# Pairing a minibinder with a strand of a FUR family regulator

A phenylalanine stands out in this site on a FUR family transcriptional regulator from Paenibacillus. Its ring sits at the start of a long strand, and side chains from every strand of a 65-residue minibinder gather around it.

Target sequence: MTILLKDASQAMVRSGTRMTAQRQLILEYLFEKLSHPSAEEIHKAIYKDYPKVVSITTIYNNLRTLKELGLVREFYLLNSGVARYDIRLGHHHHLVCGECGRIEDWLGPAPSPVQPGAPLGDHGFLPESFTMEIRGTCQSCANSGGKAQPRAV

Starting binder: RSRYEYEEDFSLQAPPGTKKVEVFQRLRVRPLDGDRKLRVRIRIDAELDEDGEARIHLRIVVETR

In silico complex, binder last:
């Protein structure tokens, strides 16, 4: 299930959050302009179009609120310490370009070998998570010989 | 002592321009009883065909001792 900008805005207002111009700008970029961004990528994208309007601290605070309200999913690529934010909440997979780090959604049947939080009682273990990361080379990098700038860690 | 096995073949249409496909995974499990030991084995094979479809074979074995 993908959360729409309108639904996220309404949920924040219902929670008692005041909808400021800064907050609306963050939501617009997160839900409509960017794909799987980090907080720093949101900040950079907003700053390019609206210099000095939104601080990185304000972005972190809003991401925390959105996560607490269940409106985004925080995730990490394997071998990355940088949090990224996904507006698609259901189980799905990502294609990650091994050259530039671009992330795309792969939509379709996903294996669910375990269900997190549901004990496999007669087997004696509790699944906590299962993540697949599918790596390839995106069209842009394949065309340019792999010289594209990697995403920030 | 127990053995959980999961095996599935599935296919996904790769995004446009995808050339090579490798699959990486992370499975996190813990024993229900802290004194028990787990052995986890995972095998993933993936191939991208002529039509841009990624065919994935996933096998997971969790042994509880």
């Amino acid at each position: 299930m993908t959360i729409l900008l309108k639904d996220a805005s309404q949920a924040m207002v219902r929670s008692g959050t005041r909808m400021t111009a800064q907050r609306q700008l963050i939501l617009e970029y997160l839900f409509e302009k960017l794909s799987h961004p980090s907080a720093e990528e949101i900040h950079k994208a907003i700053y390019k179009d609206y210099p000095k309007v939104v601080s990185i601290t304000t972005i972190y605070n809003n991401l925390r609120t959105l996560k607490e309200l269940g409106l985004v999913r925080e995730f990490y690529l394997l071998n990355s310490g940088v949090a990224r934010y996904d507006i698609r909440l259901g189980h799905h997979h990502h294609l990650v370009c091994g050259e530039c780090g671009r992330i795309e959604d792969w939509l379709g049947p996903a294996p669910s070998p375990v269900q997190p939080g549901a004990p496999l009682g007669d087997h004696g273990f509790l699944p906590e998570s299962f993540t697949m990361e599918i790596r390839g080379t995106c069209q842009s990098c394949a065309n340019s010989g792999g010289k594209a700038q990697p995403r920030a860690v | 002592r127990s053995r959980y096995e999961y095996e599935e073949d599935f296919s996904l249409q790769a995004p446009p321009g995808t050339k090579k496909v490798e699959v990486f995974q992370r499975l996190r499990v813990r024993p229900l009883d802290g004194d028990r030991k787990l052995r986890v084995r995972i095998r993933i094979d993936a191939e991208l065909d002529e039509d841009g479809e990624a065919r994935i074979h996933l096998r997971i074995v969790v042994e509880t001792r």

That phenylalanine is the target's F125. The binder's strand 2 forms backbone hydrogen bonds along the target from G124 to R135, while strands 1 and 4 cover nearby residues such as P111 and P113. Nothing here is measured: all structures and binding effects are computational predictions.

Each candidate is made from the reference, the best design so far, and compared with it. Mutations are always in the binder, and every residue numbered above 65 is the target's.

## The paired strand

Would R30L bind the target better or worse than the reference?

Far worse, by prediction. The binder's R30, on strand 2, pairs with the backbone of the target's L126, rests against L126 and E128, and forms a salt bridge with E128. Leucine cannot supply that charge, which may explain the drop, though the candidate cannot be placed reliably enough to read its contacts.

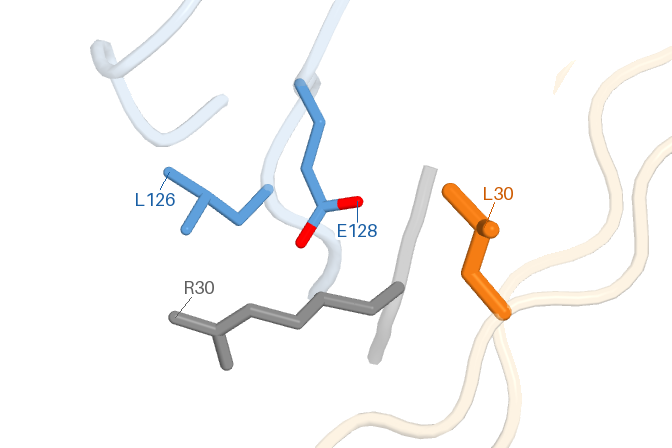
R30L is overlaid on the earlier design's pose, with the old side chain gray, the new one orange and target residues L126 and E128 blue. Only one of the repeated predictions is pictured each time, with dashes for its possible hydrogen bonds; the text counts only contacts that most of the models share.

Could you say whether F24R with Q25P is favourable for binding?

Yes, the pair is predicted to be favourable, and this candidate becomes the reference. R24 keeps the backbone bond to the target's E133 and the contact with R135, and adds L78, although its positive charge sits close to that of R135. P25, like the glutamine it replaces, only grazes the target. These contacts do not show which mutation helps.

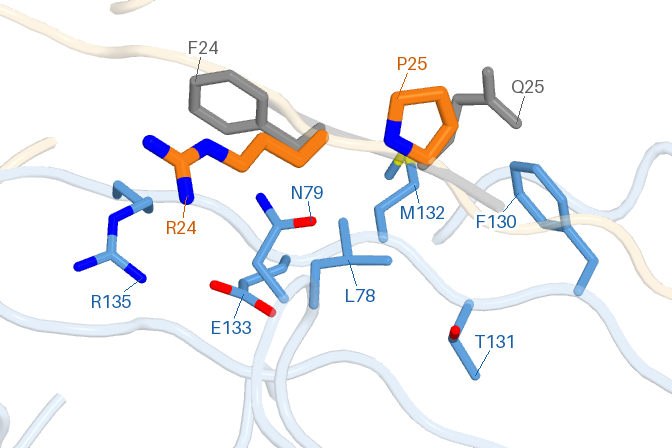
F24R and Q25P are shown with target residues including L78, F130, E133 and R135.

## Around the target's H123 and F125

What happens to binding when the binder carries Y4R?

It is expected to deteriorate. On strand 1, Y4 hydrogen-bonds to the backbone of the target's P113 and lies against L120, H123 and F125. Arginine touches and hydrogen-bonds to H123 alone, and the binder's S2 loses its own bond to that histidine. An aromatic ring probably suits this largely nonpolar patch better than a flexible, charged chain.

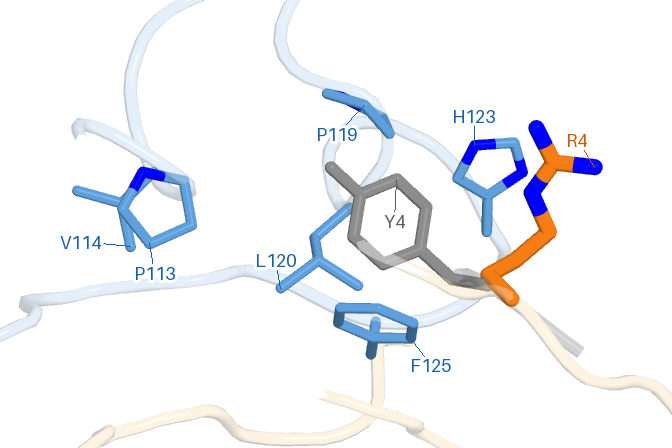
Y4R is shown with target residues including P113, L120, H123 and F125.

Gain, loss or no change from P31N?

A predicted loss. Either residue at this strand 2 position merely brushes the target's G124 and F125. With asparagine, however, the binder's S2 and T64 lose their hydrogen bonds to H123, and L32 leaves P119. Proline's rigid backbone may help hold this end of the binder in place.

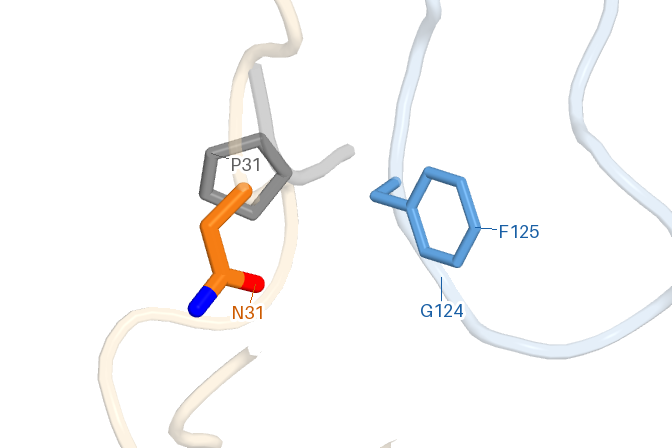
P31N appears beside the target's G124 and F125.

## The loop before strand 2

Would T18Y bind better or worse than the reference?

Neither; computed binding is about the same, and T18 stays. Threonine hardly reaches the target's G136 and T137, whereas tyrosine settles against both and against C138. The added contact brings no evident advantage.

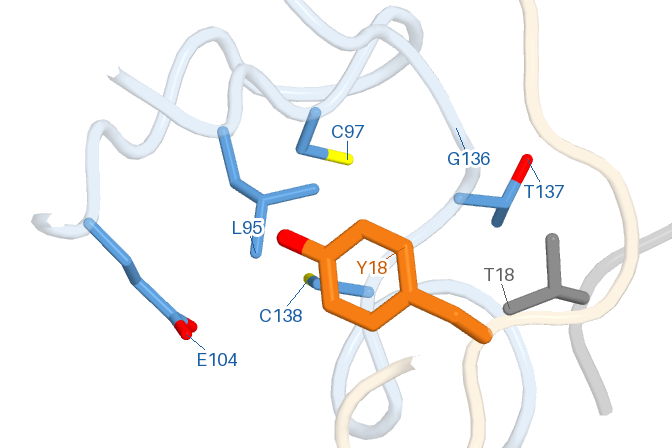
T18Y is shown with target residues including G136, T137 and C138.

## Across strands 1 and 2

Is R28F a favourable change?

No, it is predicted to be unfavourable. Phenylalanine keeps the backbone bonds to the target's E128 and S129, and the binder even gains contacts elsewhere, so the contacts do not explain the result. One possibility is that a positive side chain is a better neighbour for the acidic E128.

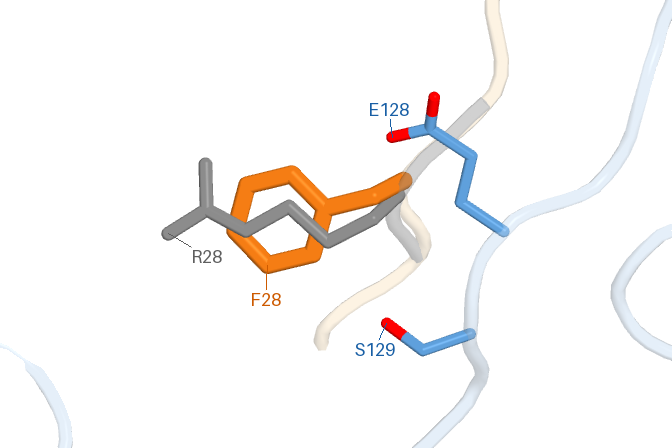
R28F appears beside the target's E128 and S129.

How does binding respond to Y4R together with K20R?

Modelled binding deteriorates. R4 again trades the tyrosine's contacts with the target's P113, L120 and F125 for a hydrogen bond to H123. In the loop, lysine and arginine at position 20 both skim R135 and G136. Since Y4R also fares worse alone, it is the likelier cause.

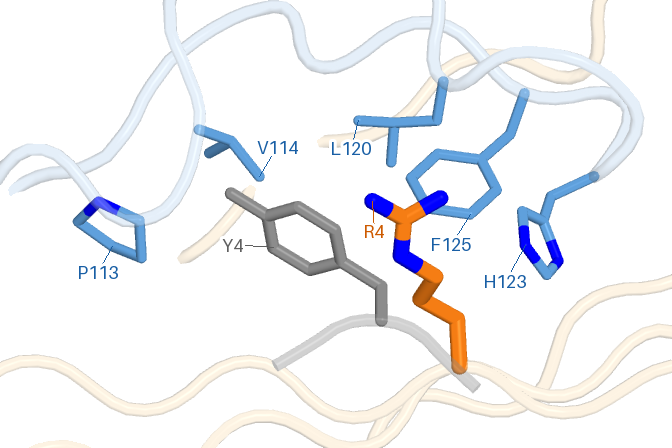
Y4R is shown with the target's P113, V114, L120, H123 and F125.

Does R24F bring a gain, a loss or no change?

A predicted gain, making this candidate the reference. Phenylalanine keeps the contacts with the target's L78 and R135 and the backbone bond to E133, while removing a positive charge beside R135. Relief of that repulsion is a plausible reason. Elsewhere, the binder's R26 gains a hydrogen bond to the backbone of Y76, and P15 reaches Q139.

This reference differs from the start only by Q25P, which isolates the proline as beneficial. With so little direct contact, it may work by restraining the backbone.

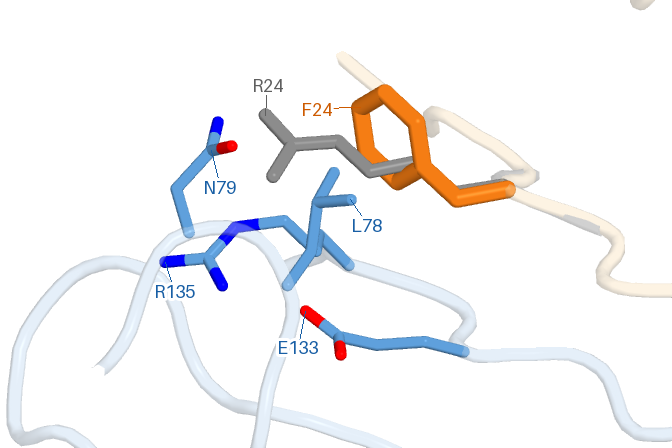
R24F appears with the target's L78, N79, E133 and R135.

## From the target's F130 to its nearby helix

Would A14F bind better or worse than the reference?

Better, by prediction, and the mutation is carried forward. A14, in the loop after strand 1, has no consistent contact with the target, while phenylalanine reaches I134 and G136. The binder's T18 also settles against T137, though V23 loses M132. The ring probably helps by covering nonpolar surface beyond alanine's reach.

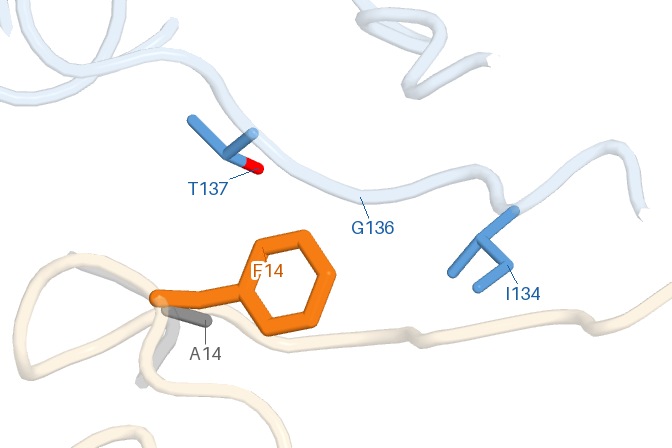
A14F is shown with the target's I134, G136 and T137.

Could you say whether P25N with I60Y is favourable?

No, it is predicted to be strongly unfavourable. P25 now rests on the target's F130, and asparagine does too. On strand 4, I60 sits against P113 and F130, but tyrosine meets V114 instead, and the hydrogen bonds from the binder's S2 to H123 and Y4 to P113 disappear. Tyrosine may be too bulky, the proline's restraint may be missed, or both; this candidate cannot separate them.

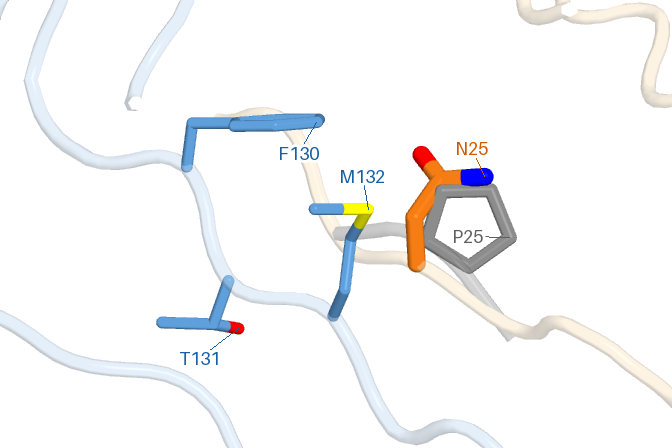
P25N appears with the target's F130, T131 and M132.

What happens to binding with I60L?

It is expected to stay level, so the reference keeps I60. Leucine touches the same target residues, P113 and F130, and the binder's V23 regains M132. The position seems to accept either shape of a medium-sized aliphatic side chain.

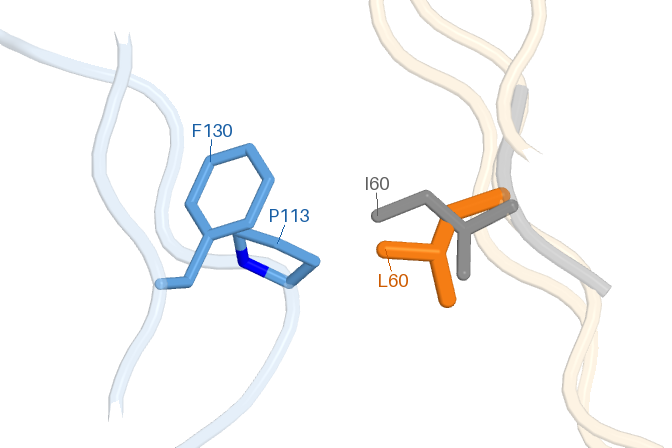
I60L is shown with the target's P113 and F130.

Gain, loss or no change from P15N?

A large predicted loss. The binder's P15 lies against Q139 and A142 in a target helix. With asparagine, no dependable binding arrangement emerges, so the new contacts are unknown. Proline may both shape the loop and offer the helix a compact nonpolar surface.

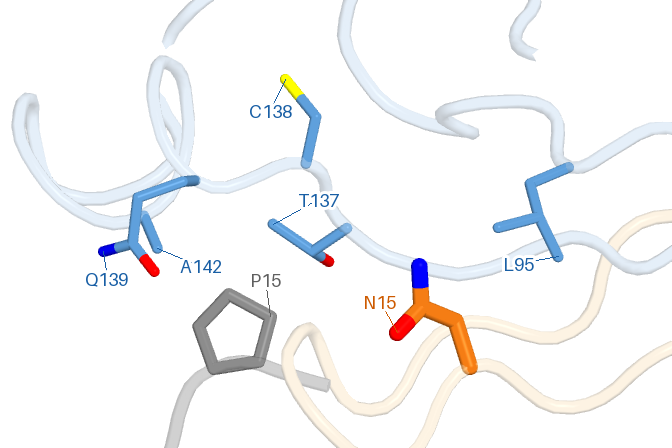
P15N is overlaid on the earlier design's pose, with target residues including L95, Q139 and A142.

## Along the target strand from F125 to R135

Would V29A bind better or worse than the reference?

Neither; the prediction is about the same, and V29 stays. Valine touches the target's F125 and P127, while alanine keeps only F125. New hydrogen bonds from the binder's S2 to the D122 backbone, and from the R3 backbone to H123, may offset the lost packing.

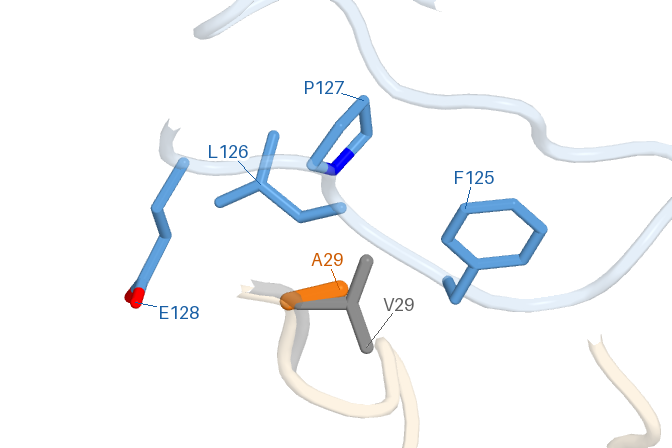
V29A appears with the target's F125, L126, P127 and E128.

Is F24G with D33K a favourable change?

It is computed to be neutral, and neither mutation is kept. Glycine gives up the ring's contacts with the target's L78 and R135 but preserves the backbone bond to E133. In the loop after strand 2, D33 grazes G124, while lysine makes no lasting contact. Unless the mutations offset each other, avoiding a positive charge at position 24 seems to matter more than having a ring.

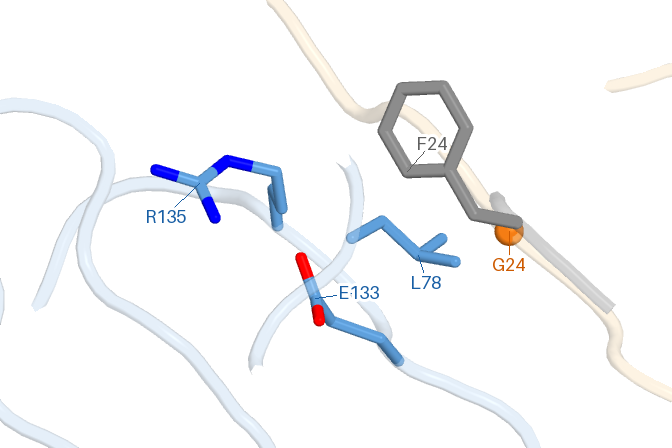
F24G is shown with the target's L78, E133 and R135.

What happens to binding when the binder carries V62I?

Predicted binding stays level, and V62 remains. Both side chains reach from strand 4 to the target's F125, although the binder's L27 loses touch with V114 in this candidate. There appears to be room for an extra carbon, but no reward for it.

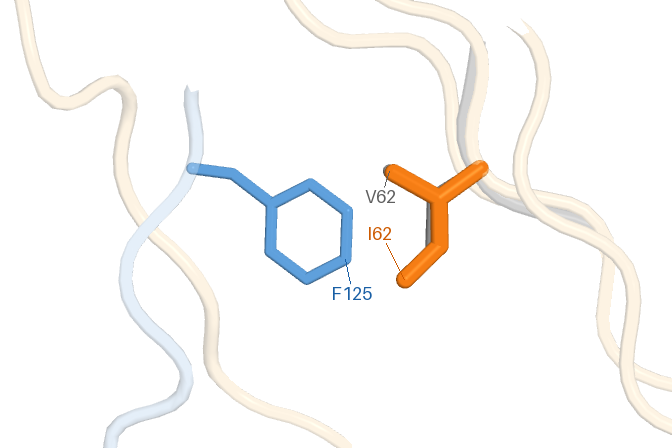
V62I appears beside the target's F125.

Is P31Y a gain, a loss or no change?

A loss, by prediction. Tyrosine lies against the target's G124 and F125, which proline scarcely meets, but the binder's S2 loses its hydrogen bond to H123, and Y6 loses its bond and packing with S112. As with asparagine here, contacts elsewhere suffer, again suggesting that proline supports the binder's shape.

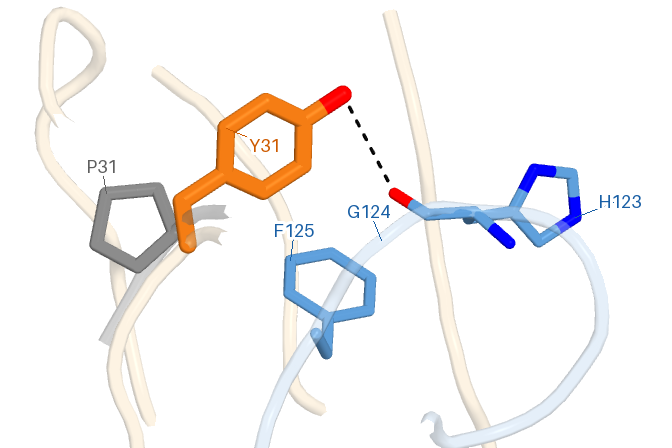
P31Y is shown with the target's H123, G124 and F125.

## The whole interface

The best design carries A14F and Q25P. It is predicted to bind far better than the start, and its interface is modelled with confidence.

Final binder: RSRYEYEEDFSLQFPPGTKKVEVFPRLRVRPLDGDRKLRVRIRIDAELDEDGEARIHLRIVVETR

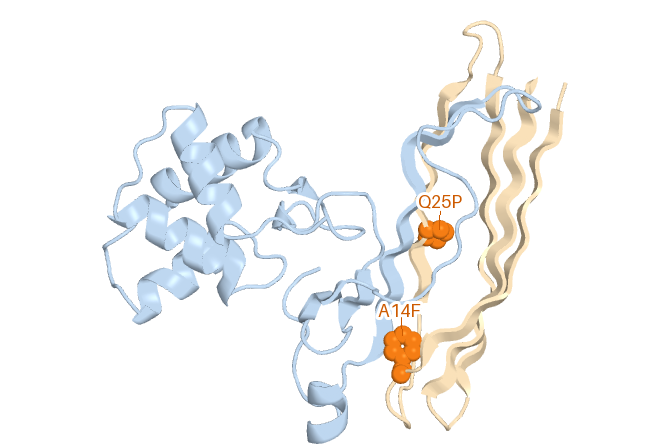
The final complex shows the target in pale blue and the binder in pale orange, with side chains that differ from the start as orange spheres.

What does this target want from a binder?

The predictions favour backbone pairing from the binder's E22 through L32 with the target's R135 through G124. They favour arginine at binder positions 28 and 30, both of which form salt bridges with E128 in the final model. Aromatic residues suit position 4, near the target's F125, and position 14, against I134. Medium aliphatic side chains suit positions 60 and 62, and proline is preferred at 15, 25 and 31.

Binder positions 18 and 29 look more forgiving. The predictions argue against arginine at 4 or at 24, against replacing P15 or P31, and against combining asparagine at 25 with tyrosine at 60. Extra contact alone is not enough, as tyrosine at 18 and at 31 touches more of the target without improving predicted binding.